# Swapping side chains on a minibinder for Aquimarina hydroxymyristoyl-ACP dehydratase

The surface this binder covers, on hydroxymyristoyl-ACP dehydratase from Aquimarina, is the exposed edge of a β-strand and the start of a neighbouring helix. The 64-residue binder lays its first strand along that edge and brings its own helix alongside. All structures and outcomes here are computed, and none has been verified by experiment.

Target sequence: MTTLSILKELPYQKPFLFVDRIIHVNEQQITGTYTFLEDEYFYKGHQKKEPVTPGFILIECMSQIGLVSLGIYLFRNELRDEPLGVAITDTNIHFYTSVLPGEKVTVISDKEYFKFNILKCKMVMYDSKQNLIAKGTITAKLTP

Starting binder: HFKFTITMRLHYNNPKLESYLGDLYFAYLIYKLLKKLGAKVKLEIKIKKKKKSVEIEIKITFEF

The predicted pose of the binder on its target:
């Protein structure tokens, strides 16, 4: 399974797709990137000051790159009629710096636990200058 | 009779007020969506403010 085929199998589309590229994947780890667009829906409000990417959006980006994409890889030898089902059950994320419109992020995710279709991953998110944006864990139930 | 629990722990280091208020609003929207879909839903929010950080724990329990 190629990194491009993982992207094709993601059950997301704009404006809720937050994966541009999967750089590396194996049984234990995945790395991917996304660049937040200047005109993303969640930057629009009644103010025009310095919008920042909401924490829930950063978590969604981390989960799409670090958990869902890894889950697609882990189930690569199983045929499916429908996209991989994902239900996030637990997140424990520390935020250190903000992400502005136009900024590129890199997510590195390590598998901590995968049994009974429950996937738990430890993740870190960096900006293009390698500053730590966020880190922690996300756990989800997968339905292949 | 299944109960589903989603637990989110969010730790903001030196945040702007608007950052975590937006995330609280998203949690409320999730709660409303689940109620609209017919679930019995419980939303619990715990906020701890410290000098340079905020910790928010959001727990959503629901069943259909």
């Amino acid at each position: 399974m190629t990194t491009l085929s993982i992207l094709k199998e993601l059950p997301y589309q704009k404006p809720f797709l937050f994966v541009d590229r999967i750089i590396h994947v194996n049984e234990q780890q995945i790395t991917g990137t996304y660049t937040f667009l200047e005109d993303e829906y969640f930057y629009k409000g009644h103010q025009k000051k310095e919008p920042v990417t909401p924490g829930f959006i950063l978590i969604e980006c981390m989960s799409q790159i670090g958990l869902v994409s890894l889950g697609i890889y882990l189930f690569r030898n199983e045929l499916r009629d429908e996209p991989l089902g994902v239900a996030i059950t637990d997140t424990n994320i520390h935020f250190y710096t903000s992400v502005l419109p136009g900024e590129k992020v890199t997510v590195i995710s390590d598998k901590e636990y995968f049994k009974f279709n429950i996937l738990k991953c430890k993740m870190v998110m960096y900006d293009s200058k390698q500053n730590l944006i966020a880190k922690g864990t996300i756990t989800a139930k997968l339905t292949p | 009779h299944f109960k589903f629990t989603i637990t989110m722990r969010l730790h903001y280091n030196n945040p702007k007020l608007e950052s975590y208020l937006g995330d609280l609003y998203f949690a409320y929207l999730i709660y409303k969506l689940l109620k609209k879909l017919g679930a019995k839903v419980k939303l619990e929010i715990k906020i701890k403010k410290k000098k340079k950080s905020v910790e928010i724990e959001i727990k959503i329990t629901f069943e259909f």

Each candidate is built on and compared with the incumbent, the best design so far. Swapped positions always belong to the binder.

## R9Y/Y12K

Binder R9 forms a salt bridge with target D90 and backbone hydrogen bonds with T91 and I93, while Y12 rests on target F95. How does predicted binding shift, if at all, with R9Y/Y12K?

It shifts downward, and the binder has no reliable placement. A salt-bridging charge and an aromatic contact go together, so either swap could be responsible.

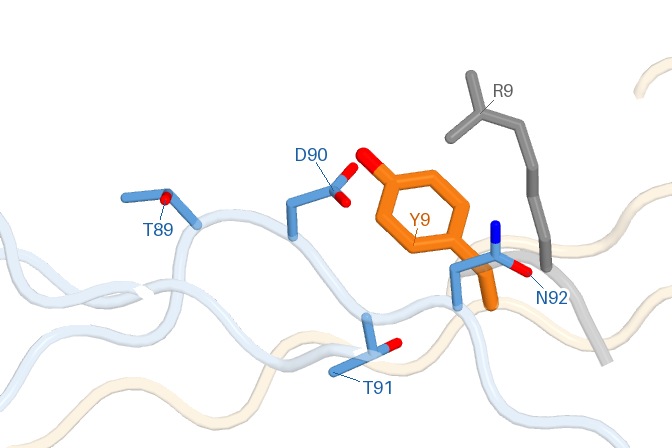
R9Y near target T89, D90, T91 and N92, with the old side chain gray, the new one orange and the target's residues blue. Each close-up shows one of several predicted models, with close polar atoms joined by dashes; only those that persist from model to model count as bonds in the text.

## H11Y

Binder H11 hydrogen-bonds to target N92, leans on H94 and pairs its backbone with I93 and F95. Does H11Y strengthen the predicted hold?

No, it stays roughly where it was. Tyrosine loses the N92 bond but keeps the backbone pairing and H94 contact, suggesting that another flat ring serves equally well.

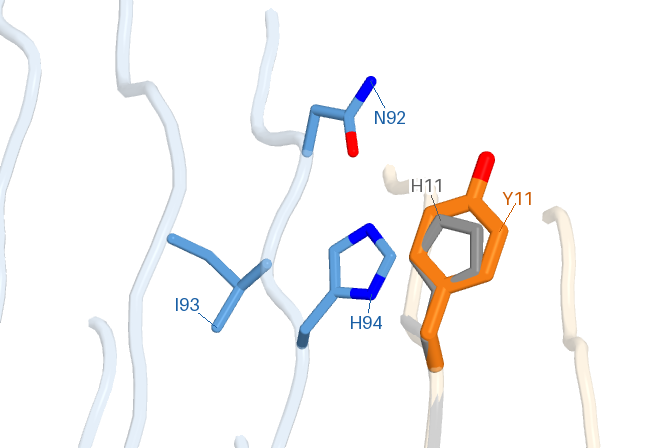
H11Y beside target N92, I93 and H94.

## L10S/Y12W

Binder L10 and Y12 both touch target F95. Should I expect L10S/Y12W to change binding?

Expect it to stay about the same. Both new residues still meet F95, and W12 also reaches target G55. Binder S19 gains a backbone bond to G55, while D23 loses its bond there and M8 leaves target F56. These gains and losses may cancel.

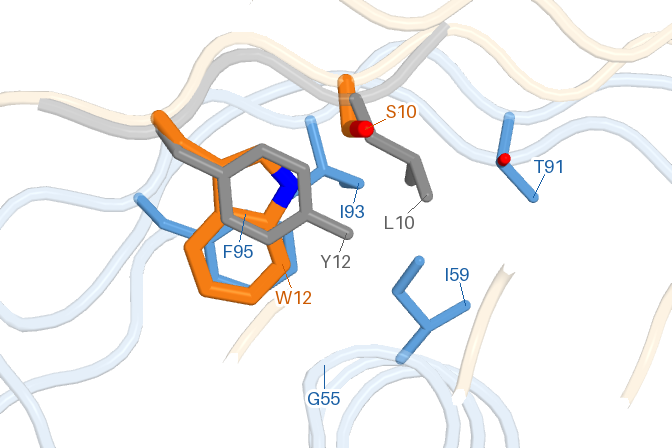
L10S/Y12W with target G55, I59, T91, I93 and F95.

## F26Q

F26, on the binder's helix, lies against target F56. What does F26Q do to predicted affinity?

It lowers it, leaving the binder's position uncertain. A polar amide is probably a poor substitute for a phenyl ring against this hydrophobic patch.

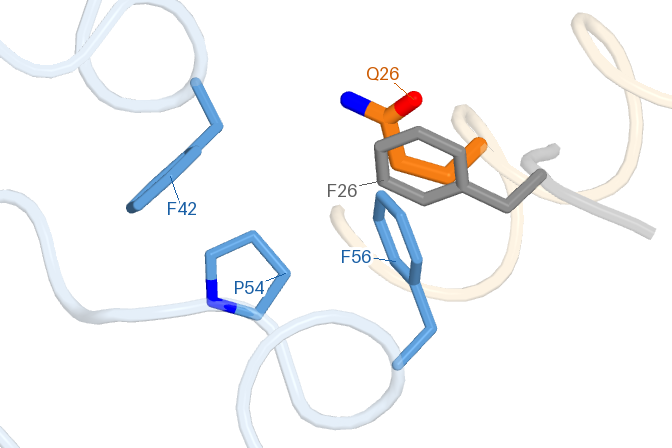
F26Q near target F42, P54 and F56.

## M8E/H11L

Binder M8 touches target F56, and H11 meets N92 and H94. Before I order M8E/H11L, is it predicted to hurt binding?

Yes, binding is expected to suffer, and no convincing complex emerges. A carboxylate beside F56 could be costly, as could losing the ring at position 11; the pair cannot separate the two.

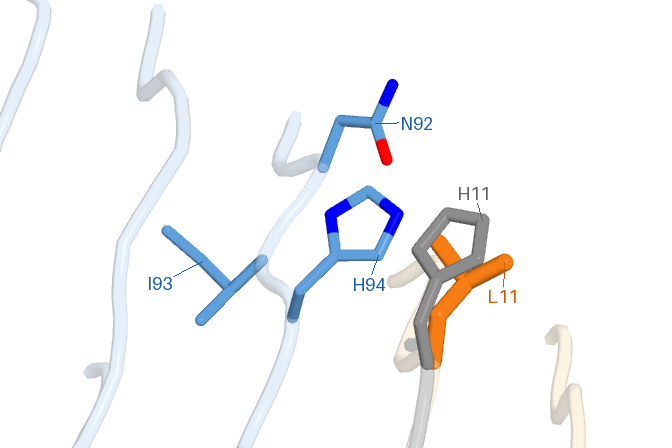
The H11L swap beside target N92, I93 and H94.

## R9E/L10N

Binder R9 supplies the salt bridge to target D90, and L10 contacts F95. Which way does predicted binding move with R9E/L10N?

It hardly moves. E9 loses the bridge but keeps its backbone pairing and hydrogen-bonds to target N92, while N10 still meets F95. Binder Y12 and S19 engage target G55 as D23 leaves it, and M8 loses target F56. The salt bridge appears dispensable, at least in this combination.

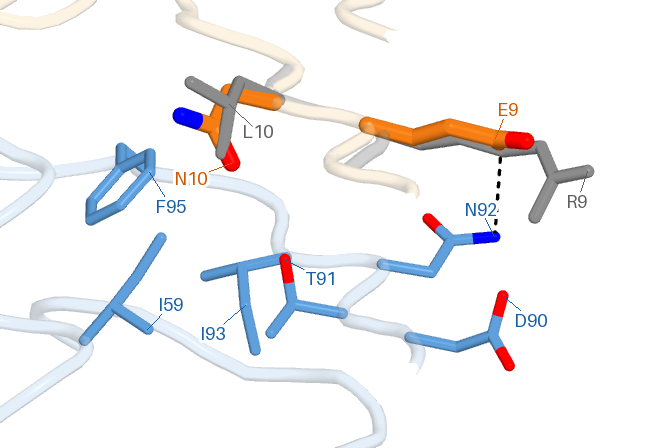
R9E/L10N with target I59, D90, T91, N92, I93 and F95.

## D23L/F26L

Binder D23 hydrogen-bonds to the backbone of target G55 and F56, and F26 sits against F56. Does D23L/F26L tighten the modelled grip?

No, the predicted grip weakens, with no dependable docking position. Aspartate suits the exposed backbone NH groups at the start of a helix, which leucine's side chain cannot satisfy. Losing that arrangement, the F26 ring or both may explain the drop.

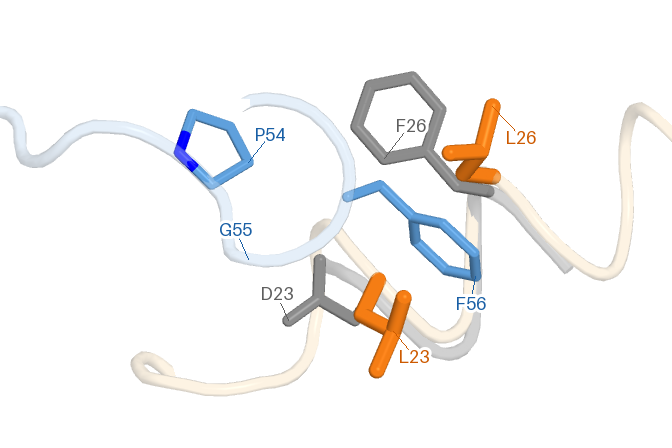
D23L/F26L laid onto the earlier design's pose, near target P54, G55 and F56.

## L10Y/H11T

Binder L10 touches target F95, and the H11 side chain meets N92 and H94. Should I expect L10Y/H11T to leave binding intact?

No, expect a change for the worse, with the binding mode unresolved. Tyrosine may crowd a site that has accepted smaller residues, or threonine may cover H94 poorly. Neither swap is isolated.

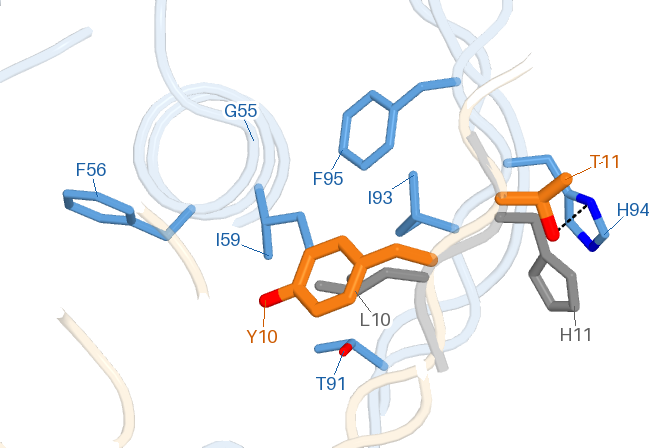
L10Y/H11T among target G55, F56, I59, T91, I93, H94 and F95.

## Y12K

Binder Y12 sets its ring against target F95. What does Y12K alone do to computed affinity?

Computed affinity falls, and the binder again lacks a trustworthy placement. A flexible, charged side chain probably cannot replace the aromatic contact. This swap could account for the R9Y/Y12K result, leaving the effect of R9Y unknown.

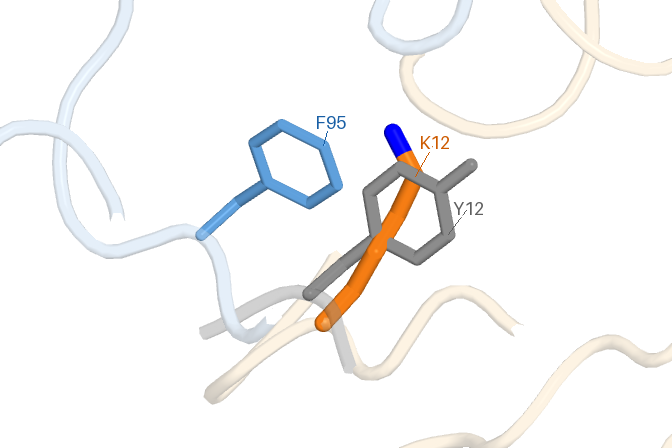
Y12K beside target F95.

## N13V/K16Y

In the binder's loop, N13 hydrogen-bonds to the backbone of target F95 and touches Y96, while K16 forms a salt bridge with target E50. Would N13V/K16Y hurt predicted binding?

No, it is essentially neutral. V13 keeps the backbone pairing and Y96 contact but loses the side-chain bond, and Y16 finds no lasting partner. New contacts from binder L17 to target T97 and S98 may compensate.

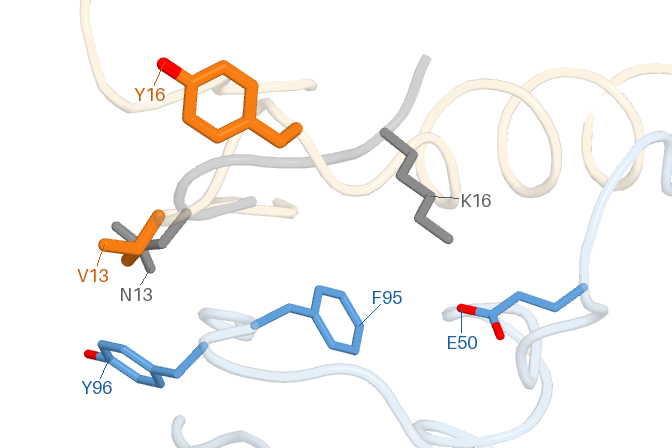
N13V/K16Y near target E50, F95 and Y96.

## N13H

Binder N13 bonds to target F95 through both backbone and side chain, and lies against Y96. How does modelled binding shift with N13H?

It shifts sharply upward, and this candidate becomes the incumbent. H13 retains the backbone pairing, hydrogen-bonds to target H94 and nestles against both H94 and Y96. The gain likely comes from imidazole offering a flat face and a hydrogen bond together, which valine cannot do.

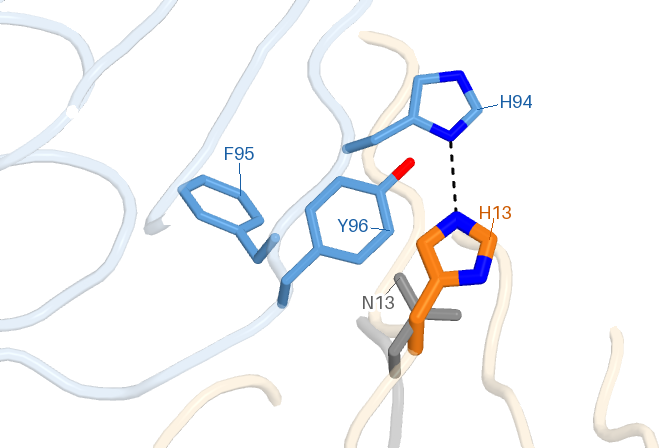
N13H with target H94, F95 and Y96.

## H11Y alongside H13

Binder H11 still bonds to target N92 and leans on H94. With H13 nearby, does H11Y strengthen predicted binding?

No, it again stays about level, so H11 remains. Y11 gives up the N92 bond while preserving the backbone pairing and H94 contact, further suggesting that this bond is replaceable.

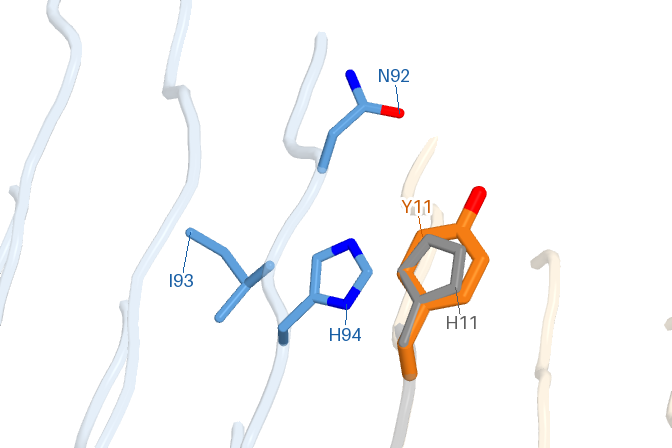
H11Y with target N92, I93 and H94.

## I6V/G22M

Binder I6 only grazes target I88 and T89, and G22, in the binder's helix, has no consistent contact. Should I expect I6V/G22M to change binding?

Yes, expect a change for the better, and both swaps carry forward. V6 remains peripheral, while M22 reaches target H46 and P54. Binder L10, I30 and I58 also gain contact with target F56. Methionine may fill empty space and steady the helix, though neither swap is tested alone.

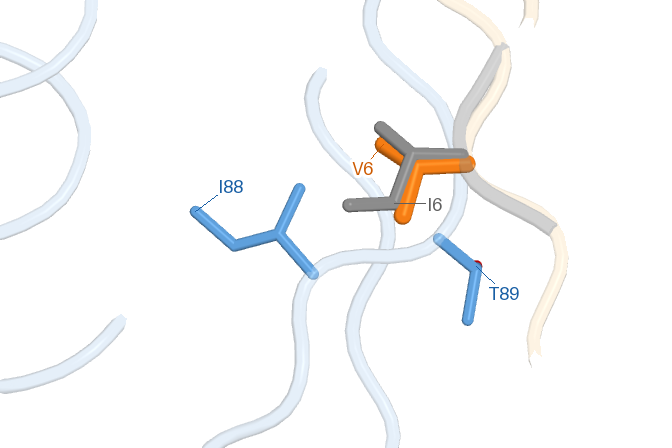
The I6V swap beside target I88 and T89.

## L10M/E18Q

Binder L10 now touches target F56 and F95, while loop residue E18 just brushes target Q47. What does L10M/E18Q do to predicted affinity?

It raises it, and this candidate takes over as incumbent. M10 spans target G55, F56, I59 and F95, and Q18 hydrogen-bonds to the backbone of F95 and Y96. Binder M8 also reaches target I59, and L17 gains a backbone bond to S98.

Flexible methionine may fit the hydrophobic hollow better, and glutamine can donate hydrogen bonds where charged glutamate cannot. Either or both could supply the gain.

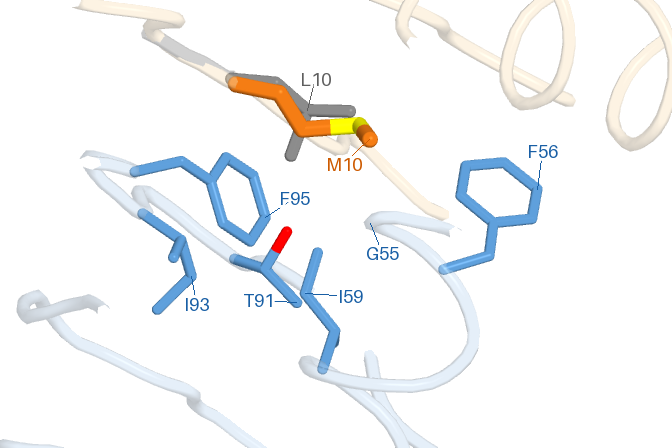
The L10M swap among target G55, F56, I59, T91, I93 and F95.

## Y12W

Binder Y12 still rests on target F95. Before I order Y12W on this incumbent, is it expected to hurt binding?

Yes, predicted binding suffers, so Y12 stays. W12 touches target G55 and F95, but binder M10 loses G55, L17 loses its bond to S98, and Q18 loses its bond to F95. Tryptophan is tolerated beside the small S10, so its bulk may be a problem in this fuller interface.

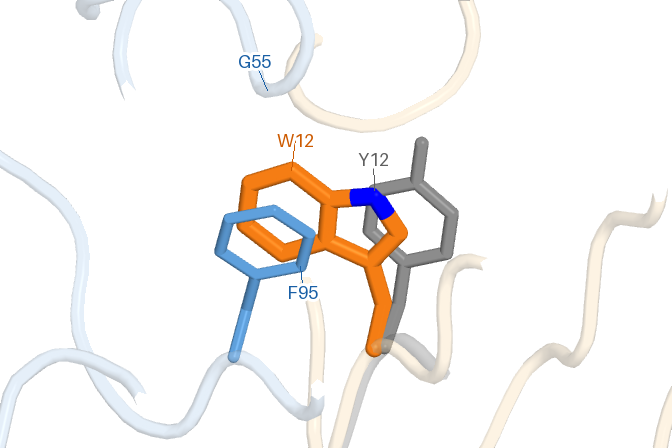
Y12W beside target G55 and F95.

## F4S/V6G

Binder F4 makes no sustained target contact, and V6 only skims target I88 and T89. Where does F4S/V6G move predicted binding?

It moves downward, and the incumbent stands. S4 and G6 have much the same contacts as before, so the interface does not explain the loss. Removing hydrophobic, strand-favoring residues may loosen the binder's own fold.

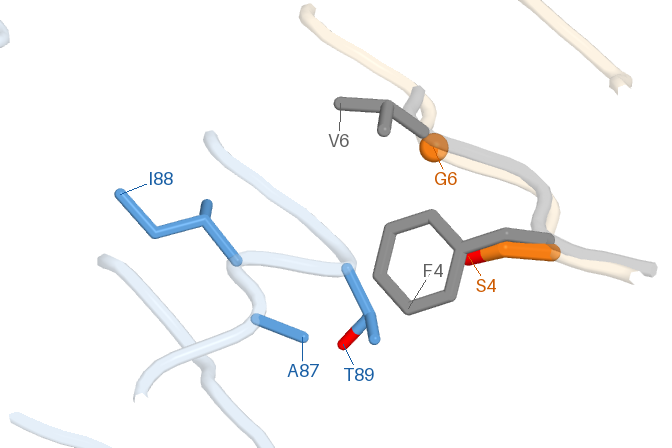
F4S/V6G near target A87, I88 and T89.

## What does this target want from a binder?

The best design carries I6V/L10M/N13H/E18Q/G22M. It is predicted to bind far better than the start, with a confidently modelled interface.

Final binder: HFKFTVTMRMHYHNPKLQSYLMDLYFAYLIYKLLKKLGAKVKLEIKIKKKKKSVEIEIKITFEF

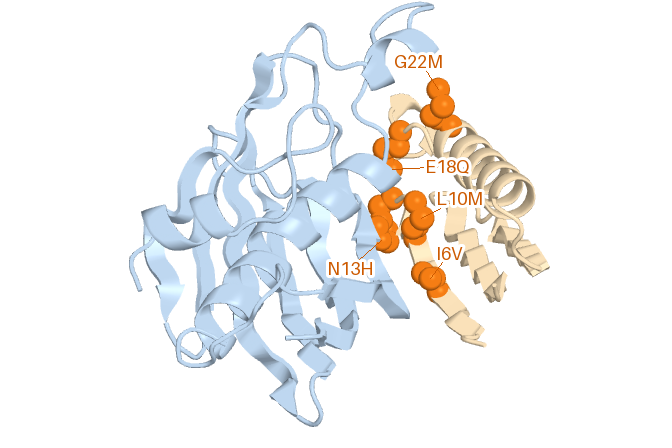
The whole final complex, with the target pale blue, the binder pale orange and the side chains that differ from the start as orange spheres.

The predictions favor a strand whose backbone, at binder positions 7, 9, 11 and 13, pairs with target T89, T91, I93 and F95. Histidine at 13, against target H94 and Y96, is the clearest single gain. Position 11 accepts histidine or tyrosine, and position 12 favors tyrosine against target F95. The starting salt bridges appear optional.

They also favor hydrophobic cover around target F56 from binder M8, M10, F26, A27, I30 and I58, with M22 extending to target H46 and P54. Binder D23 and Q18 provide polar partners for exposed target backbone. The support for M10, Q18 and M22 comes from paired swaps, and D23 is never changed alone.

The predictions argue against lysine at 12, glutamine at 26, tryptophan at 12 in the fuller interface, and stripping down positions 4 and 6 together. M8E/H11L, D23L/F26L and L10Y/H11T are also best avoided as pairs.